Researcher: The target is a bacterial PPC domain-containing protein, with this sequence: MKDFKKFKNFYILKISRGEKINETIANFCKKEAKKGGFFIGIGAVENATLAHYKVANKKYSEKKIRKPLELTNLTGNVCFSGKEIIVHSHATLADSNLKTIAGHLVEAKVSGACEIIFIPFNQKIEKVYDKITGLKLMKF

The starting binder is a nanobody: EVQLQASGGGLVQAGGSLRLSCAASRSIERFDSSGWYRQAPGKQRELVASITRDGTIYYPDSVKGRFAISRDNAENTVYLQMNSLKPEDTAVYYCNTQILNTIVFWGQGTQVTVSS

Predicted complex (target, then binder):
């Protein structure tokens, strides 16, 4: 990713049409040697896959939505599990009738633009497997 | 949910080889990453190999050059080839996978015993 602007305490990222959201954020962190961070964004996407995870029985569901949608909210963080970068984000999407669907964002392709404020951490946060939830959770 | 079945453990003499298999109930192409771990009695579980969706592989120094992780998407299976085995490699070996960037599933362990 080459389309960003650095400010004193944050970055503005522009994810171009055709690029994948979580992948591009991960690549930005790798190329710019970021220790992770928090991000919020807006935009327009297509081919979005959303998921929901039931902690009680450790089952998940997914839904792929091919049509273009408004990305009315993207919220997420970038952390680490050892050397692996983990991008964890949730999205709220709206269709042409302004009906919404939301969930864990597996991935989406930018159909118009996606504009993100990225607030870097000054130290890495490790995510560690928690057997009660079955999830990698932040460890402090 | 993803079910993982680890197999291929056993008793082997030092210097020998074993191949572990981790068969998945779902397509492994969707896994963010897969890993092999081991746990000897009284010790913490430790990573011995990992492979990401894009094919990036990691080994700790203790096994680098001796162990090789691979996958076969058609068989939905992740492998660990273990060569030049040492008694210190004796442990229960587990495979796991990460999906949806945060969910982890574990397989049952398979015992590897390396005699001197």

How does it sit on the target?

Modeller: Every structure and outcome here comes from a computed assessment of the interface, not from measurement. Numbering is sequential along each chain, with no antibody scheme.

Most contacts come from the binder's third loop, CDR3. Its residues Q98 to F105 lie against target residues including Y53, Y60, V87, Y129, L135 and K136, with backbone-to-backbone hydrogen bonds to G134 and K136. CDR1 reaches the target's E62 and E84, and CDR2 touches K83. Each trial edits the running best, and only improvements are carried forward.

Researcher: In CDR3, I103 rests against the target's Y53 and L135. Is predicted binding lower or higher after I103→K?

Modeller: Far lower. The model can no longer place the binder with confidence. A likely reason is that lysine brings a charge between an aromatic ring and a leucine, where it would shed water with little compensation.

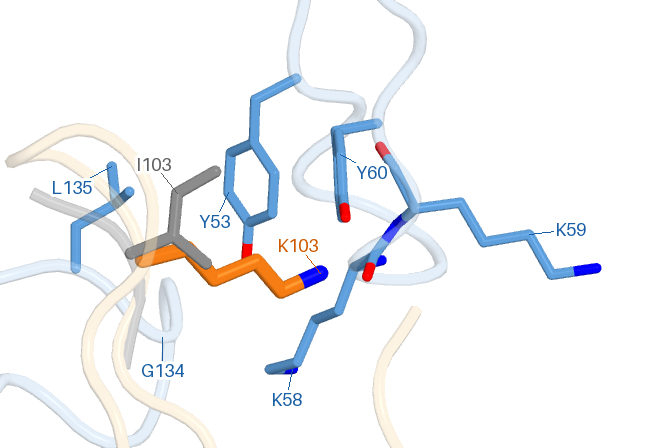
I103→K laid onto the earlier design's pose, with the old side chain gray, the new one orange, and target residues including Y53, Y60 and L135 blue. Each close-up shows one of several predicted models, with close polar atoms joined by dashes; only those that persist from model to model count as bonds in the text.

Researcher: Y58 in CDR2 leans on the target's K83. Is Y58→H a predicted gain, loss or wash?

Modeller: A wash, so tyrosine stays. The smaller histidine only grazes K83, which suggests that this contact contributes little.

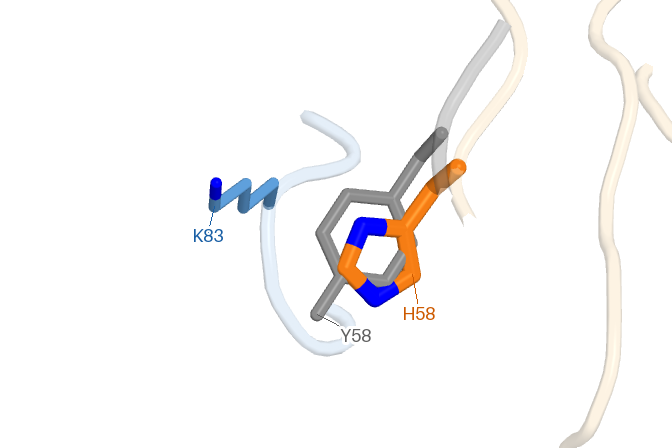
Y58→H beside the target's K83.

Researcher: Q98 in CDR3 hydrogen-bonds to the target's E84 and K136 and also lies against that lysine. Is the Q98→Y variant expected to bind worse than the running best?

Modeller: Yes, worse. No reliable pose emerges, so the cause is uncertain. Tyrosine's rigid ring may hold its hydroxyl where it cannot replace glutamine's hydrogen bonds.

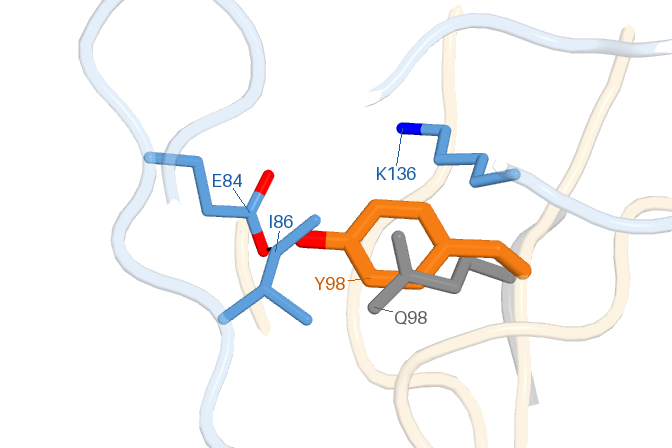
Q98→Y with the target's E84, I86 and K136.

Researcher: From the same glutamine, bonded to E84 and K136, characterise the modelled outcome of Q98→F.

Modeller: Improved binding in the prediction, making this the running best. F98 lies against the target's E84, I86 and K136. Binder T52 gains contact with E84 and binder I103 with Y60, while binder T102 loses a hydrogen bond to the K136 backbone. The ring probably suits the nonpolar surface formed by I86 and the carbon stems of the two charged residues. Tyrosine differs only by its hydroxyl, which seems unwelcome here.

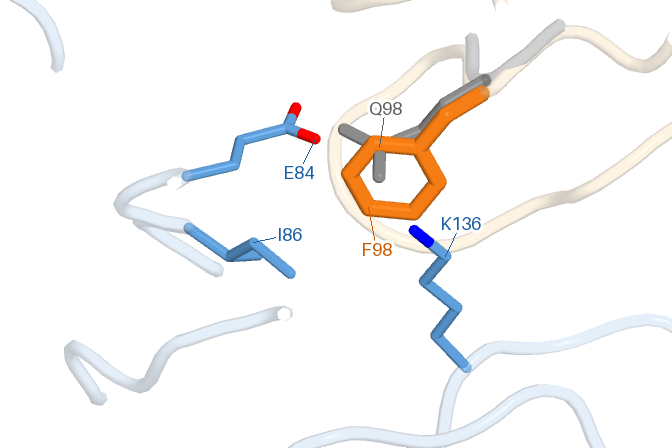
Q98→F with the target's E84, I86 and K136.

Researcher: R30 in CDR1 forms a salt bridge with the target's E62. What's the predicted verdict on R30→W?

Modeller: Unfavorable: weaker binding is expected. Tryptophan finds no lasting partner. Binder I99 picks up contact with the target's Y60, while binder L100 loses its packing against H104. The missing salt bridge or the added bulk could be responsible, and this trial cannot separate them.

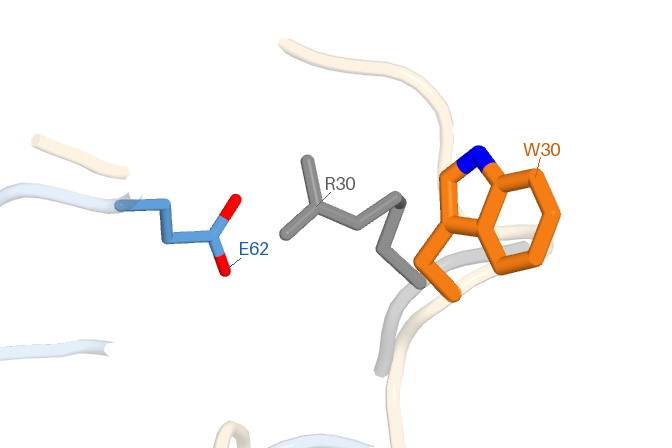
R30→W near the target's E62.

Researcher: Also in CDR1, S33 hydrogen-bonds to the target's E84. Can you tell me whether S33→Y damages the interface?

Modeller: Yes, predicted binding suffers badly, and the binder has no dependable placement. A large ring probably cannot fit where serine's short side chain reaches E84.

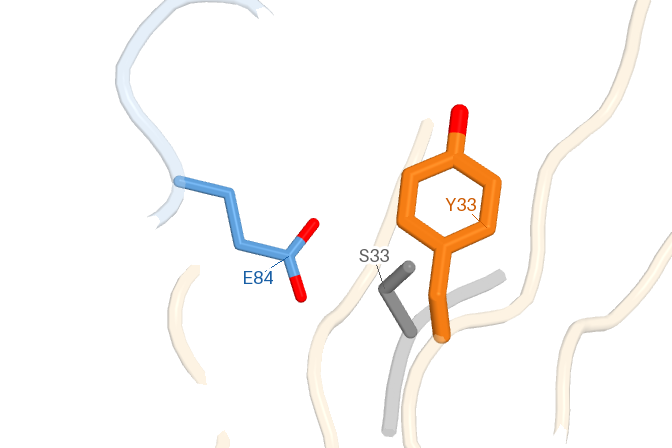
S33→Y near the target's E84.

Researcher: T102 in CDR3 touches the target's L135 and pairs backbone to backbone with K136. Is computed binding lower or higher after T102→L?

Modeller: Higher, so L102 joins F98 in the running best. Leucine keeps both contacts and also reaches the target's H88 and H104. Binder N101 gains contact with I86 but loses its hydrogen bond to the V87 backbone. Binder W106 gains a hydrogen bond to Y129, and binder L100 loses packing against H104. The longer nonpolar side chain plausibly fills the space beside the two histidines while preserving the backbone pairing.

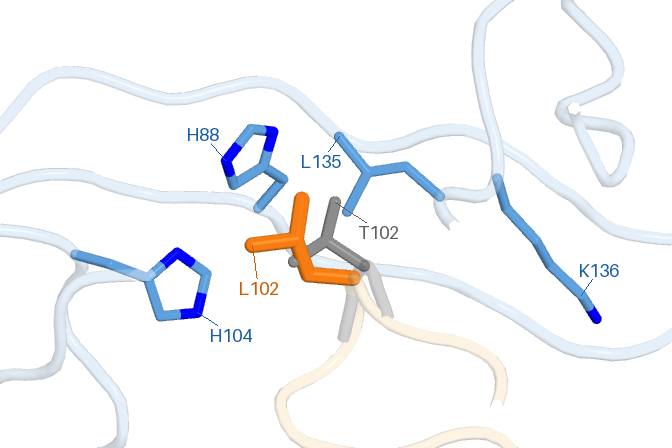
T102→L among the target's H88, H104, L135 and K136.

Researcher: Binder F98 covers the target's E84, I86 and K136. V104, also in CDR3, sits against Y129 and K136 and shares a backbone hydrogen bond with G134. Are F98→R and V104→Y together a gain, loss or wash?

Modeller: A large predicted loss, with no trustworthy pose. Arginine may be repelled by K136, and tyrosine may be too large for valine's place, but the pair does not show how much each matters.

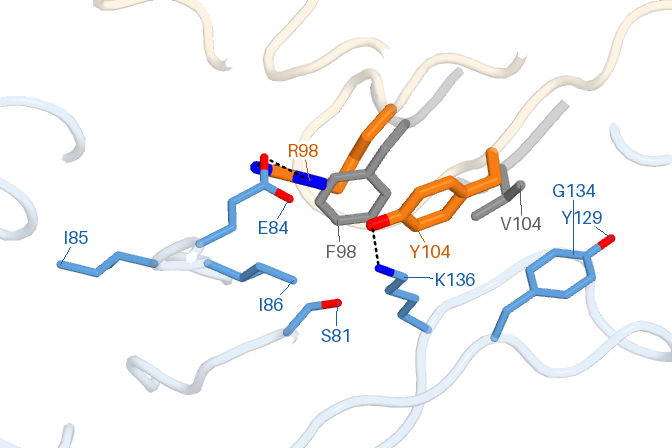
F98→R and V104→Y with target residues including E84, I86, Y129 and K136.

Researcher: Take V104 alone, between the target's Y129 and K136. Is the V104→H variant predicted to bind worse than the running best?

Modeller: Yes, far worse. The model cannot settle on a binding position. A wider, more polar ring may fit poorly there and disturb the backbone bond to the target's G134.

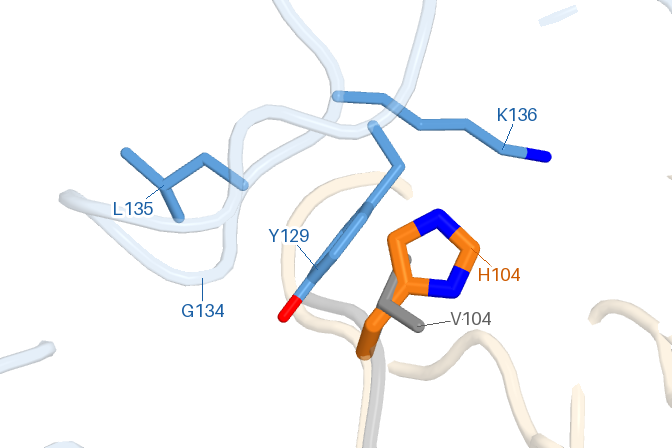
V104→H with the target's Y129, G134, L135 and K136.

Researcher: Return to binder R30 and its salt bridge with the target's E62. Characterise the outcome of R30→S.

Modeller: Predicted binding is essentially unchanged, and arginine stays. Serine makes no consistent target contact, so the salt bridge appears dispensable. That suggests tryptophan's penalty comes from its own bulk or hydrophobicity.

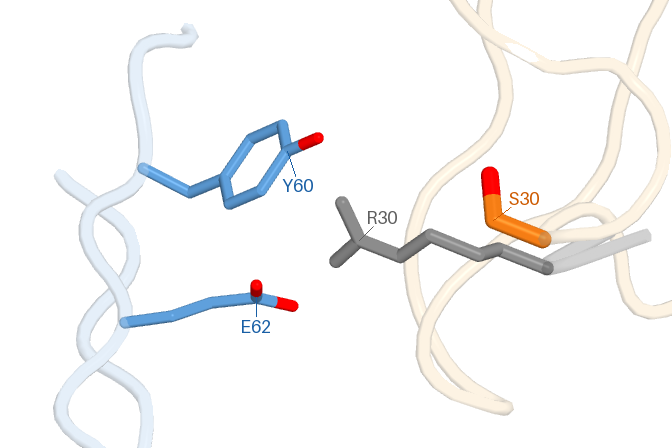
R30→S near the target's Y60 and E62.

Researcher: In CDR3, L100 contacts the target's Y60 and V106 and has a backbone hydrogen bond to H104. Binder I103 contacts Y53, Y60 and L135. What's the verdict on L100→I with I103→M?

Modeller: Unfavorable: weaker computed binding. I100 keeps the hydrogen bond and V106 but trades packing against Y60 for H104. M103 keeps both tyrosines and loses L135. Binder N101 regains its bond to the V87 backbone, while binder T52 leaves E84. Both edits stay hydrophobic, so shape probably matters, though neither can be blamed alone.

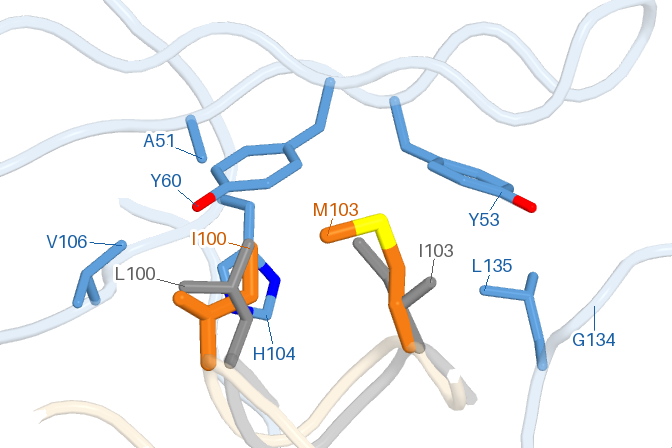
L100→I and I103→M with target residues including Y53, Y60, H104, V106 and L135.

Researcher: Binder F98 rests on the target's E84, I86 and K136. Would F98→Y damage the interface?

Modeller: Yes, binding is expected to suffer. Tyrosine retains I86 and K136 but loses E84, and binder N101 loses contact with V87. This agrees with Q98→Y: the hydroxyl probably crowds the site or is costly to bury.

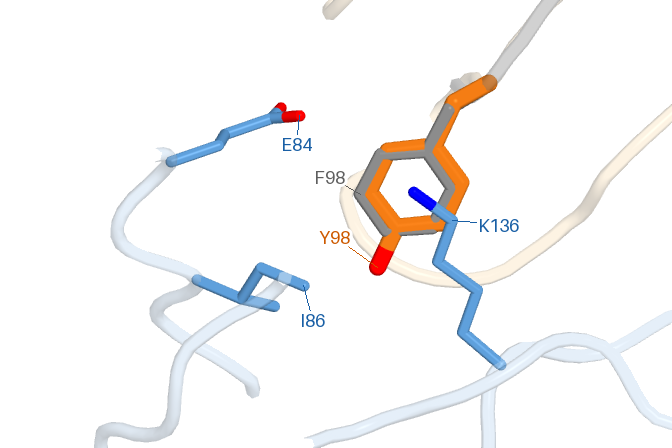
F98→Y with the target's E84, I86 and K136.

Researcher: Binder V104 still lies against the target's Y129 and K136. Is modelled binding lower or higher after V104→R?

Modeller: Much lower, with no credible pose. A positive charge beside K136 may contribute. However, histidine also fares badly, so the simpler inference is that this site prefers a compact, nonpolar side chain.

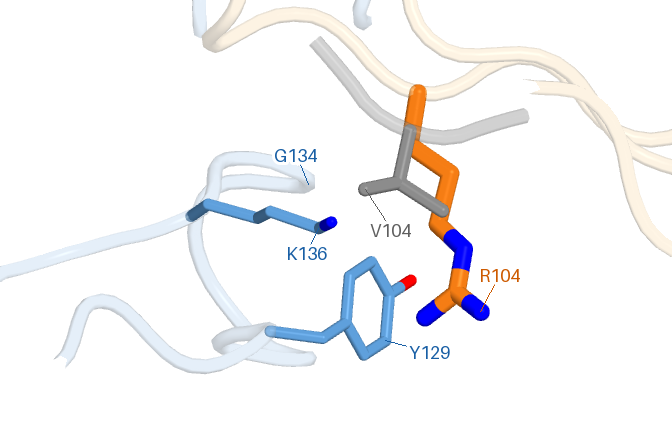
V104→R with the target's Y129, G134 and K136.

Researcher: N101 in CDR3 nestles against the target's I86 and V87. Quick check on N101→I: gain, loss or wash?

Modeller: A heavy predicted loss, leaving the binder's position uncertain. Those nonpolar neighbours don't explain it. Asparagine can adopt backbone angles that isoleucine resists, and it hydrogen-bonds to the V87 backbone in some variants, so loop shape or polarity may be involved.

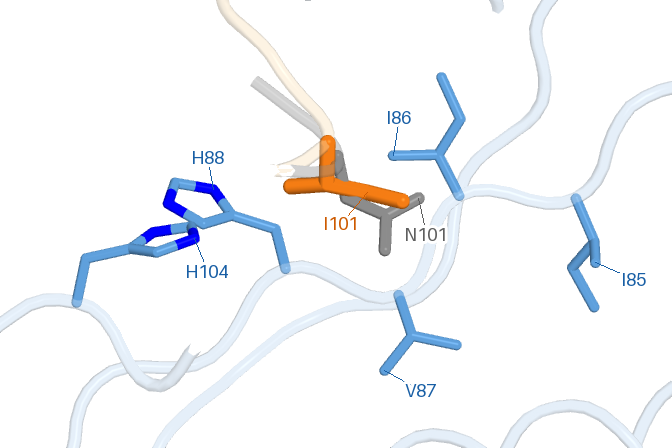
N101→I with target residues including I86, V87 and H88.

Researcher: Binder S33 has its hydrogen bond to the target's E84. Is the S33→G variant expected to bind worse than the running best?

Modeller: Yes, much worse. Glycine holds no stable contact with the target. Binder W106 also loses its hydrogen bond to Y129, although binder N101 recovers one to the V87 backbone. Losing the hydroxyl probably matters, and glycine may also loosen the loop.

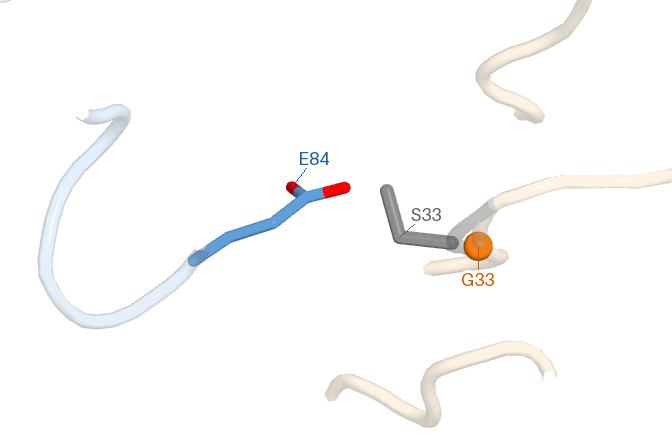
S33→G near the target's E84.

Researcher: For that same serine, bonded to E84, characterise the outcome of S33→T.

Modeller: Impaired binding in the prediction. Threonine keeps the hydrogen bond, but binder T52 loses E84, binder N101 loses I86, and binder D54 loses a salt bridge with the target's K30. The extra methyl may nudge the neighbouring loops. Taken with tyrosine and glycine, this suggests a need for both a hydroxyl and very little bulk.

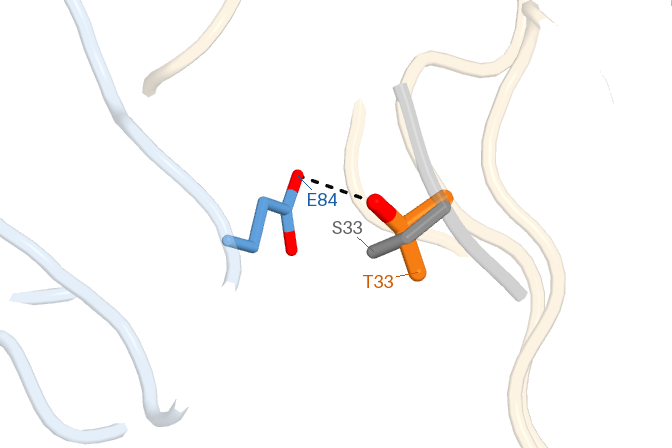
S33→T near the target's E84.

Researcher: R26 in CDR1 hydrogen-bonds to the target's Y60, and F105 in CDR3 rests against the same residue. What's the verdict on R26→L with F105→Y?

Modeller: Favorable: stronger predicted binding, and both edits enter the running best. L26 only brushes Y60. Y105 keeps its contact with Y60 and adds a hydrogen bond to the backbone of the target's K58. That bond is a plausible source of the gain, since this hydroxyl has a partner, but neither edit is tested alone.

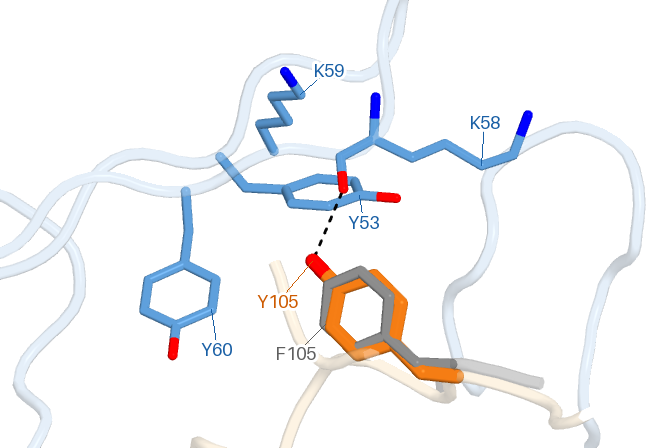
F105→Y with the target's Y53, K58, K59 and Y60.

Researcher: Binder L100 touches the target's Y60 and V106, with its backbone hydrogen bond to H104. Can you tell me whether L100→F damages the interface?

Modeller: No, predicted binding holds at about the same level, so leucine stays. Phenylalanine preserves those contacts and adds the target's A51. There seems to be room for a ring, without a clear benefit from it.

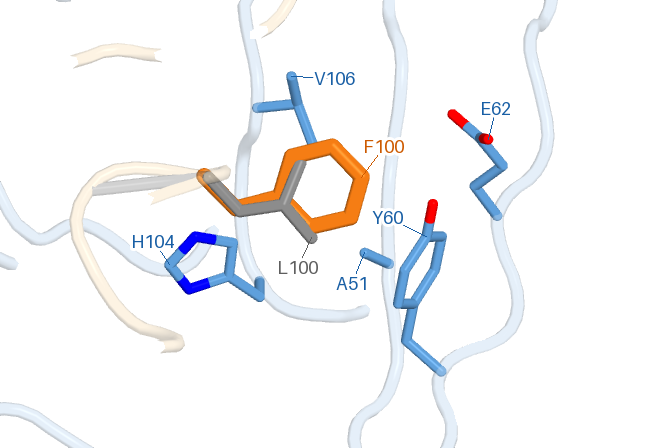
L100→F with target residues including A51, Y60, H104 and V106.

Researcher: Which design is best overall?

Modeller: The one carrying R26→L, Q98→F, T102→L and F105→Y. It is predicted to bind far better than the start, with moderate confidence in the modelled interface.

Its sequence is: EVQLQASGGGLVQAGGSLRLSCAASLSIERFDSSGWYRQAPGKQRELVASITRDGTIYYPDSVKGRFAISRDNAENTVYLQMNSLKPEDTAVYYCNTFILNLIVYWGQGTQVTVSS

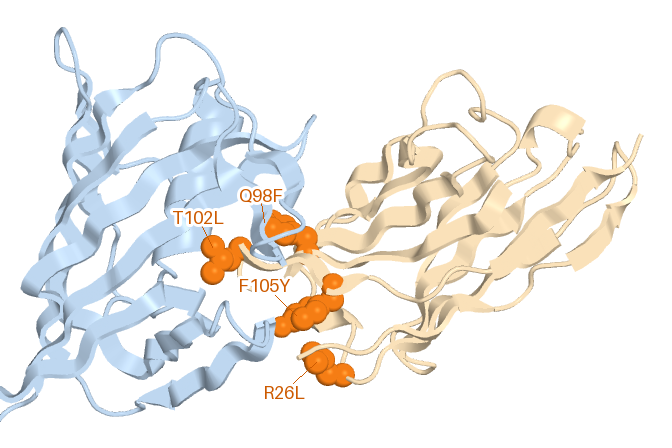
The whole final complex, with the target pale blue, the binder pale orange and the side chains that differ from the start as orange spheres.

Researcher: What does this target want from a binder?

Modeller: The predictions favor a closely fitted, mostly nonpolar CDR3 whose backbone pairs with the target's G134 and K136. On the binder, that means phenylalanine at 98 against E84, I86 and K136, leucine at 102 against H88, H104 and L135, isoleucine at 103 against Y53, Y60 and L135, and a compact valine at 104 beside Y129. Position 100 accepts leucine or phenylalanine.

They also favor keeping two small polar binder residues, S33 for its bond to E84 and N101 beside I86 and V87. Y105, which reaches the target's K58 backbone, is favored together with L26. The binder's R30 salt bridge and Y58 contact appear to matter little.

The predictions argue against lysine at binder position 103, large polar or charged side chains at 104, tyrosine at 98, isoleucine at 101, tryptophan at 30, and adding bulk or removing the hydroxyl at 33. Extra hydrophobic surface appears to help only where its shape fits the target.